Researcher: The target is a diguanylate cyclase from Burkholderiaceae, possibly a single domain of it: MIVLDVDGLKAVNDLRGHAAGDQLIRAAANMLQSTLRDGTDHVFRIGGDEFAVVIDAPTFNMERWVEDRAQSWRGEIRRIGFPEAGISWGTARFSEANGTIDGWVSLADQRMYTAKRTAAVHR

The starting nanobody, numbered sequentially, is: QVQLVESGGGLVQAGGSLRLSCAASGFTDIPLLMAWYRQAPGKEREWVAAILVVFGVTKYADSVKGRFTISRDNAKNTVYLQMNSLKPEDTAVYYCYVMSAGRYWGQGTQVTVSA

Predicted starting complex, target first:
């Protein structure tokens, strides 16, 4: 499981308008969807700036998969002039949880928030 | 033991409605994801709708958006598919799917939409 957040969306909306913020969110959704197995893996928008990716029995390294996509997305947003935006994520496997679905989701979410806080400190 | 029991399939005229139910039992925890898939004769099984249970968010295949609604009864661990404005191309066996610690499929329920 991957939980992902688009950082700085409020600033983009305030500076460039909601159409620009929608563009960033749409670009993130497209980036996440582009290489997933149709009907097996799912991208959900779980909030205004948050996504969850459910990968069923991954045949690939999820951490590297999302890192590569995040780098591509950062390149795209820099190219179109959104230097204030970022992307943060957390990954978790069910084997890392205490045998509960809530524990699994919470671990991915916690790792995402930790990454977001670290990015905010280091700008 | 995990069991998925589907119901609500049948024959309906085009433009009509059906409601499918999937009762899930034997789970020790809430599911991560509950979904509906369908398989028409001679075609591959395709995804129709899903709910990510912890977040309560839903997603739909483009072919059913605005016509189908997935929902869940949290107290009974039951997922529903409300199918409105049915078309002949919706004719298929509909399967319930639950992802938790394991992956579970129902036996399927036939939906037939006549012209």
């Amino acid at each position: 499981m991957i939980v992902l957040d688009v950082d700085g969306l409020k600033a983009v909306n305030d500076l460039r308008g909601h159409a620009a913020g929608d563009q960033l969110i749409r670009a993130a959704a497209n980036m996440l969807q582009s290489t997933l197995r149709d009907g097996t893996d799912h991208v959900f928008r779980i909030g205004g700036d948050e996504f969850a990716v459910v990968i069923d029995a991954p045949t690939f390294n999820m951490e590297r998969w999302v890192e590569d996509r995040a780098q591509s997305w950062r390149g795209e947003i820099r190219r179109i002039g959104f230097p204030e935006a970022g992307i943060s994520w957390g990954t978790a496997r069910f084997s890392e949880a205490n045998g509960t679905i809530d524990g699994w989701v919470s671990l991915a979410d916690q790792r995402m928030y930790t990454a977001k806080r670290t990015a905010a400190v280091h700008r | 033991q995990v069991q998925l029991v589907e119901s609500g399939g049948g024959l309906v005229q085009a433009g009509g409605s059906l409601r499918l139910s999937c009762a899930a039992s034997g789970f020790t925890d809430i599911p991560l994801l509950m979904a509906w898939y369908r398989q028409a004769p001679g075609k591959e099984r395709e995804w129709v709708a899903a709910i990510l249970v912890v977040f309560g968010v839903t997603k739909y295949a483009d072919s059913v958006k605005g016509r189908f609604t997935i929902s869940r009864d949290n107290a009974k661990n039951t997922v529903y598919l409300q199918m409105n404005s049915l078309k002949p191309e919706d004719t298929a066996v509909y399967y319930c799917y639950v992802m938790s610690a394991g992956r579970y499929w129902g036996q399927g329920t036939q939906v037939t939409v006549s012209a």

Modeller: All structures and binding outcomes here are computed predictions, not measurements.

Researcher: The first round makes D29Q, L32V, L33F and V57I in the nanobody. How does it fare?

Modeller: It ranks far lower, with no reliable pose. In the starting design, binder Leu32 rests against target Val54, Ile101 and Trp104, while binder Leu33 and Val57 touch target Phe44. Reshaping these side chains together may spoil a close hydrophobic fit.

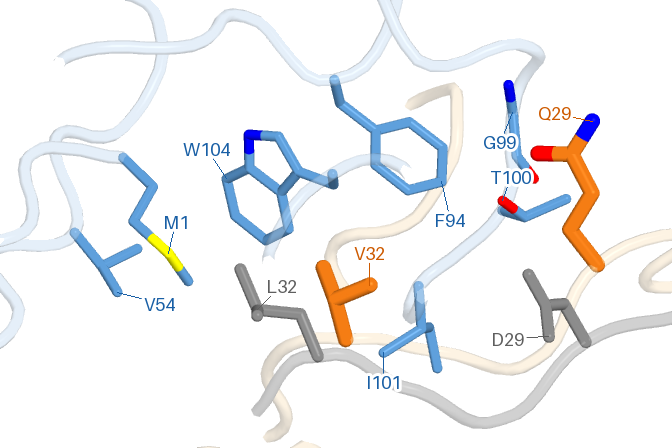
L32V and D29Q near target Val54, Thr100, Ile101 and Trp104, with old side chains gray, new ones orange and target residues blue. These views use one predicted model apiece and draw its polar contacts as dashes; a bond that most other predictions lack is treated as absent in the text.

Researcher: What about L52Q, S100L and R103T?

Modeller: They are predicted to be very damaging, and the placement becomes uncertain. Binder Leu52 in CDR2 lies on target Phe44, a ring that probably suits leucine better than polar glutamine. The edits also remove binder Arg103's salt bridge to target Asp56.

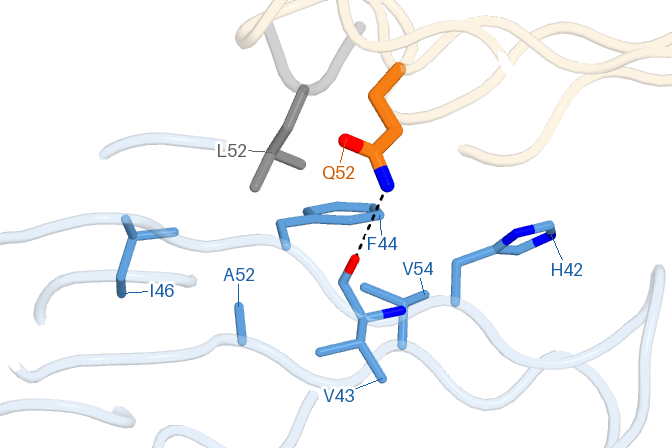
L52Q beside target Phe44, Ile46 and Val54.

Researcher: And D29S, I30G, F55L and S100G?

Modeller: Binding is far less likely, by the model, which finds no convincing pose. Binder Asp29 and Ile30 in CDR1 both contact target Ile101, and Asp29 hydrogen-bonds to its backbone. Smaller residues may weaken that hold.

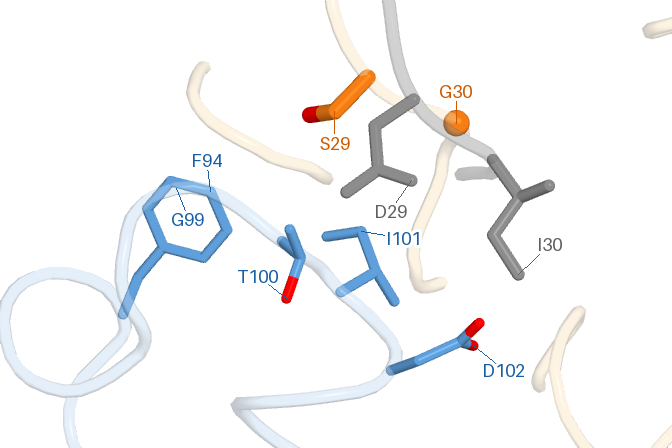
D29S and I30G near target Thr100, Ile101 and Asp102.

Researcher: Suppose the edits are L32F and L52R.

Modeller: The pair ranks far lower and has no dependable pose. Both binder leucines meet hydrophobic surface. Phenylalanine may crowd the patch around target Trp104, while arginine may bury a charge against target Phe44.

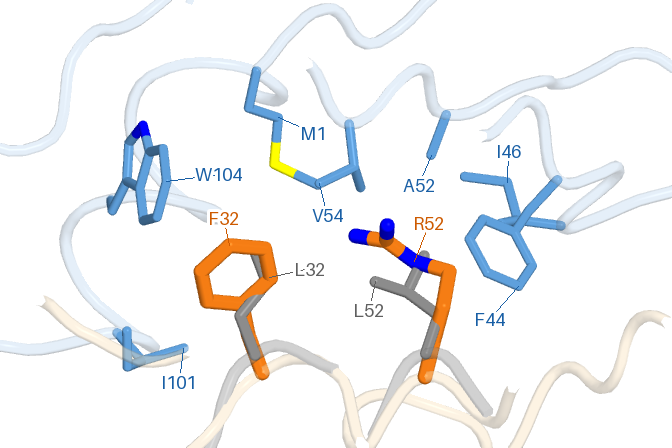
L32F and L52R overlaid on the earlier pose, with target Phe44, Ile101 and Trp104.

Researcher: How about L32R, L52V and F55S?

Modeller: These are predicted to be very harmful, leaving the complex uncertain. Serine lacks the ring that binder Phe55 lays on target Ile46 and Val105, valine shortens the reach toward target Phe44, and arginine brings charge to an oily patch. Any could contribute.

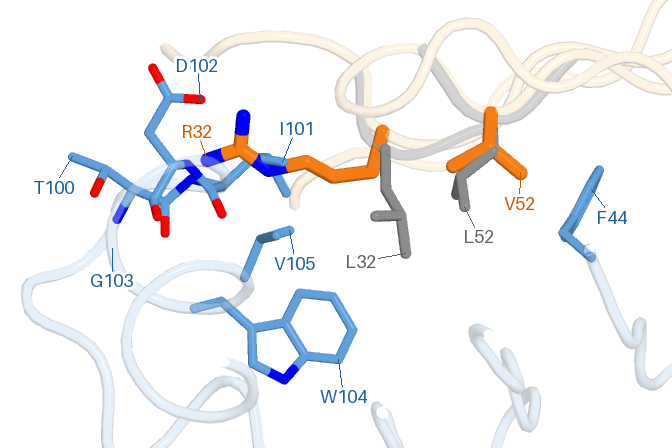
L32R and L52V overlaid on the earlier pose, with target Phe44, Ile101 and Trp104.

Researcher: What do I30R, A50V, S100G and G102I do?

Modeller: They are predicted to be advantageous, and this becomes the running best. Binder residue 30 trades packing on target Ile101 for a salt bridge to target Asp102, a plausible source of the gain, though no variant isolates it. Binder Val50 keeps alanine's contact with target Phe44, Gly100 only grazes the target, and Ile102 makes no lasting contact. Binder Leu33 loses target His42.

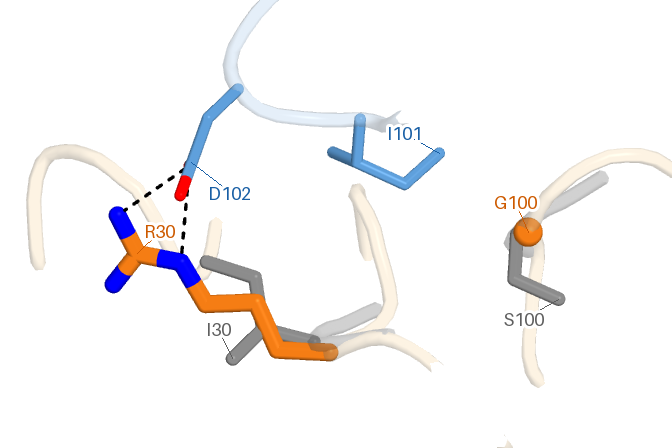
I30R and S100G with target Ile101 and Asp102.

Researcher: From there, what about D29T, L33I and V54G?

Modeller: That ranks lower. Binder Thr29 still touches target Thr100 but loses aspartate's packing and backbone hydrogen bond at target Ile101. Binder Gly54 gives up valine's contact with target Val105, and binder Tyr97 loses its hydrogen bond to target Asp56. Binder Ile33 keeps leucine's partners, so the other losses seem likelier causes.

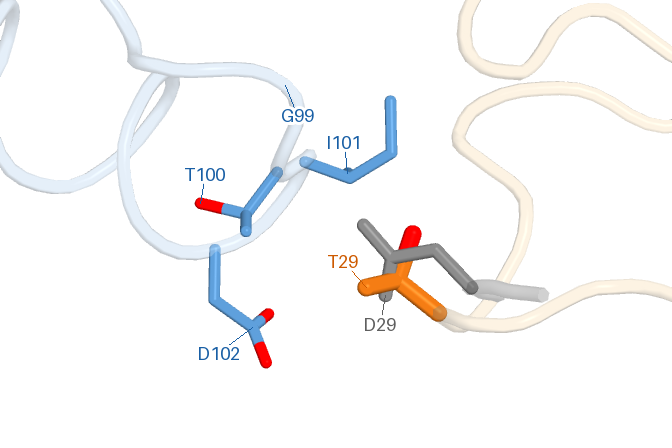
D29T near target Thr100 and Ile101.

Researcher: And R30W, L32W and G100I?

Modeller: The model makes binding much less likely and cannot place the nanobody reliably. Tryptophan cannot reproduce binder Arg30's salt bridge to target Asp102, and the added bulk at binder positions 32 and 100 may not fit beside target Ile101 and Trp104.

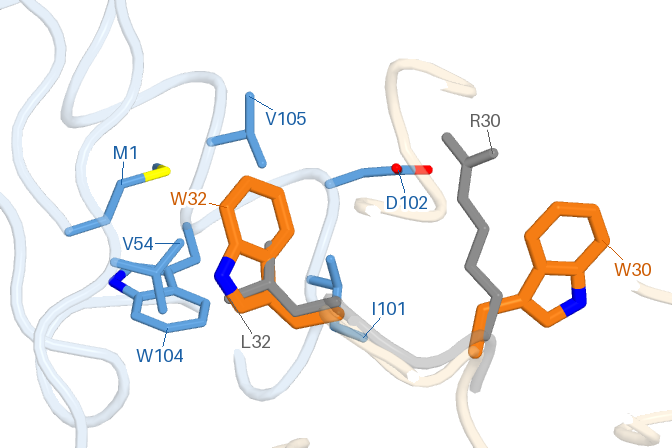
L32W and R30W near target Ile101, Asp102 and Trp104.

Researcher: Take F55V, V57W, Y97E and A101F.

Modeller: A large drop in rank follows, with no trustworthy pose. Glutamate replaces binder Tyr97's hydrogen bond with a charge that could repel target Asp56. Large rings also replace binder Val57, against target Phe44 and Ile46, and binder Ala101, against target Phe94, where room may be limited.

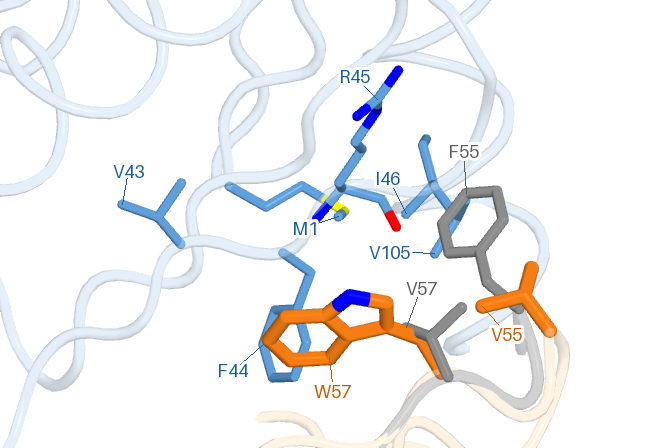
V57W and F55V overlaid on the earlier pose, with target Phe44, Ile46 and Val105.

Researcher: What happens with R30K, L32Y, F55L and V57I?

Modeller: The set is predicted to be severely damaging, and the pose is unresolved. Lysine keeps the charge that pairs with target Asp102. Tyrosine, replacing binder Leu32 against target Trp104, is a bigger chemical change and one suspect.

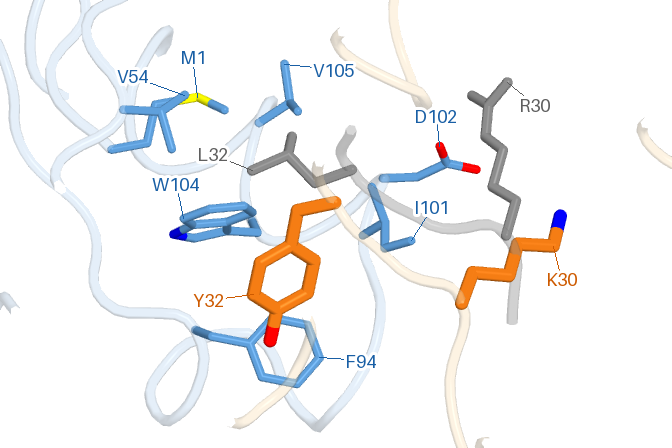
L32Y and R30K near target Ile101, Asp102 and Trp104.

Researcher: And F55L with I102G?

Modeller: This ranks far lower, without a credible pose. Binder Phe55 spans target Met1, Ile46 and Val105, and leucine may cover less. Binder Ile102 has no stable contact to lose, so the contacts hardly explain the size of the fall.

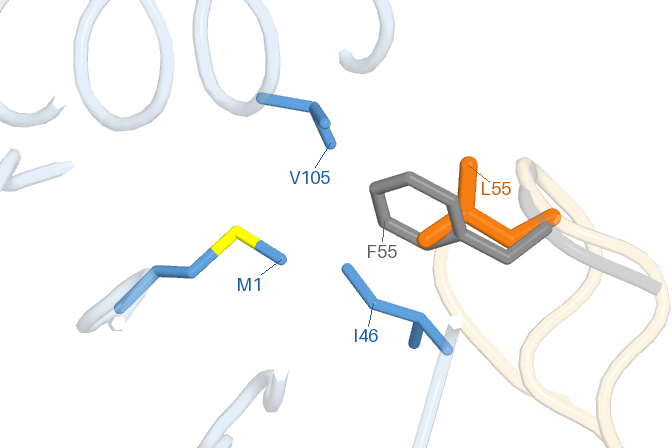
F55L beside target Met1, Ile46 and Val105.

Researcher: How do V50A, F55L and R103G fare?

Modeller: They are predicted to be very helpful and give the new running best. Binder Ala50 still touches target Phe44, while Leu55 keeps only target Ile46. Binder residue 103 exchanges its salt bridge to target Asp56 for a backbone hydrogen bond. Binder Leu33 regains target His42, and framework Tyr37 gains packing on target Thr40 and a hydrogen bond to His42. Smaller side chains may let the surfaces settle together. F55L also appears in losing rounds, so it cannot explain those alone.

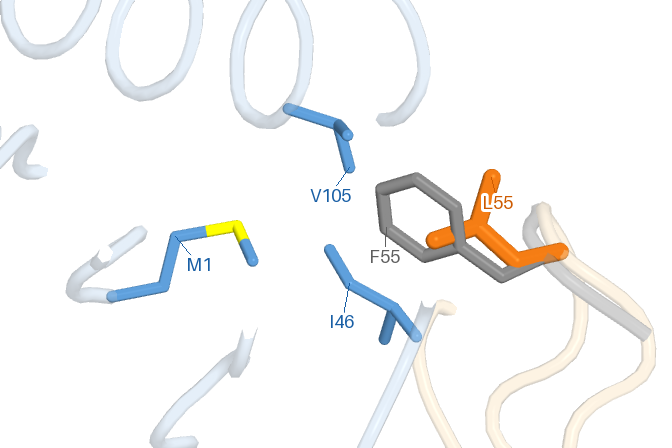
F55L with target Met1, Ile46 and Val105.

Researcher: On that design, what about R30F, L33F, V54M and G103S?

Modeller: They rank much lower, and the model settles on no pose. The salt bridge to target Asp102 is no longer possible. Phenylalanine may also be too large where binder Leu33 fits against target His42, Phe44 and Val54.

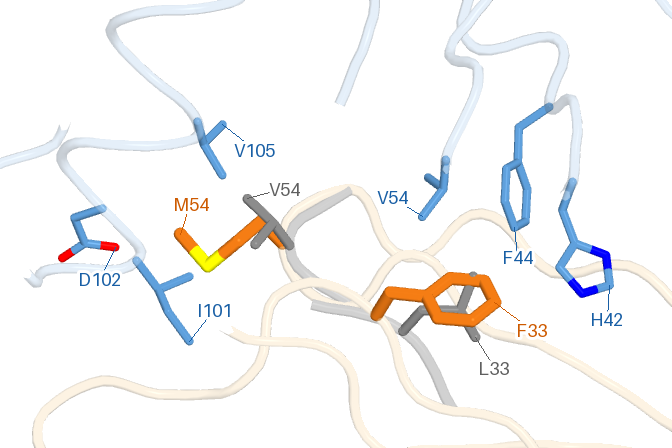
L33F and V54M near target His42, Phe44, Val54 and Val105.

Researcher: And V54A, L55K and G103D?

Modeller: Binding becomes far less likely, by the model, with no clear placement. Alanine offers target Val105 less surface, lysine puts charge beside target Ile46, and aspartate may repel target Asp56, which bonds to binder Gly103's backbone.

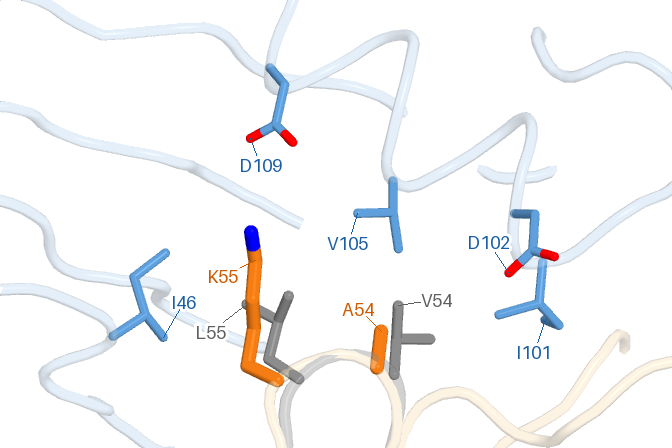
V54A and L55K near target Ile46 and Val105.

Researcher: What do L55F and G56D give?

Modeller: The pair ranks higher and becomes the running best. Binder Phe55 keeps target Ile46 and regains Val105, suggesting that the ring covers this hydrophobic patch better. Binder residue 56 has no persistent contact before or after, but an indirect contribution remains possible.

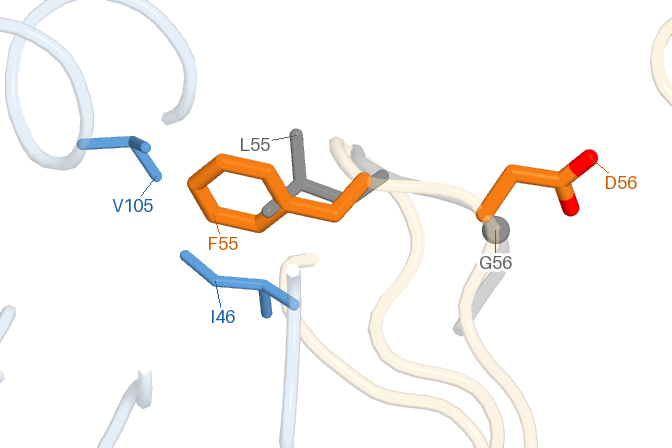
L55F and G56D with target Ile46 and Val105.

Researcher: How about A50D, L52S, V54I and I102V?

Modeller: The predicted harm is large, and no reliable pose emerges. Binder Ala50 and Leu52 both lie against target Phe44, and charged or polar replacements probably suit that ring poorly. The other edits are chemically milder but are not tested separately.

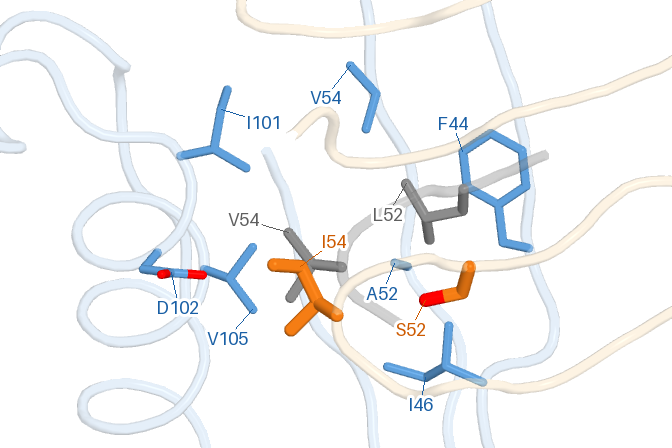
V54I and L52S near target Phe44, Ile46 and Val105.

Researcher: And D29Y, L32Q and L33V?

Modeller: These rank far lower. Binder Tyr29 touches target Phe94, Gly99 and Ile101 but lacks aspartate's hydrogen bond to the Ile101 backbone. Binder Gln32 loses target Val54, and binder Val33 loses target His42. New contacts from binder Lys59 to target Gln33 and binder Ile102 to target Pro58 apparently do not compensate.

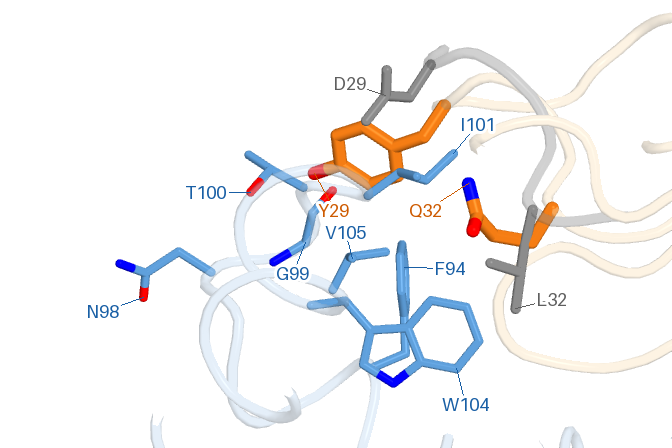
L32Q and D29Y near target Phe94, Gly99, Ile101 and Trp104.

Researcher: Which design is best overall?

Modeller: The one from the L55F and G56D round, which ranks far above the start and has a confidently predicted interface. Its net edits are I30R, G56D, S100G, G102I and R103G: QVQLVESGGGLVQAGGSLRLSCAASGFTDRPLLMAWYRQAPGKEREWVAAILVVFDVTKYADSVKGRFTISRDNAKNTVYLQMNSLKPEDTAVYYCYVMGAIGYWGQGTQVTVSA

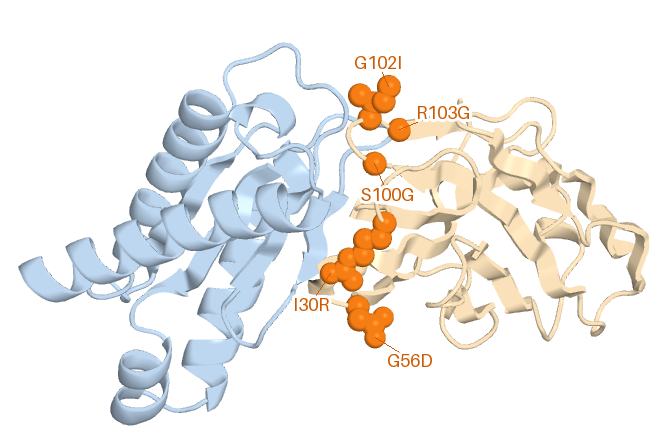
The final complex, with the target pale blue, the binder pale orange and side chains that differ from the start as orange spheres.

Researcher: What does this target want from a binder?

Modeller: The predictions favor closely fitted hydrophobic side chains. Binder Leu33, Ala50, Leu52 and Val57 surround target Phe44, Leu32 meets target Val54, Ile101 and Trp104, and binder Val54 and Phe55 cover target Val105.

Polar partners complete the fit: binder Asp29 for the target Ile101 backbone, Arg30 for target Asp102, and Tyr97 and the Gly103 backbone for target Asp56. Framework Tyr37 and CDR2 Lys59 hydrogen-bond to target His42.

The predictions argue against charge on the hydrophobic patches, large rings at binder positions 32 and 33, and acids facing target Asp56. Because every round combines edits, these single-position preferences remain inferences.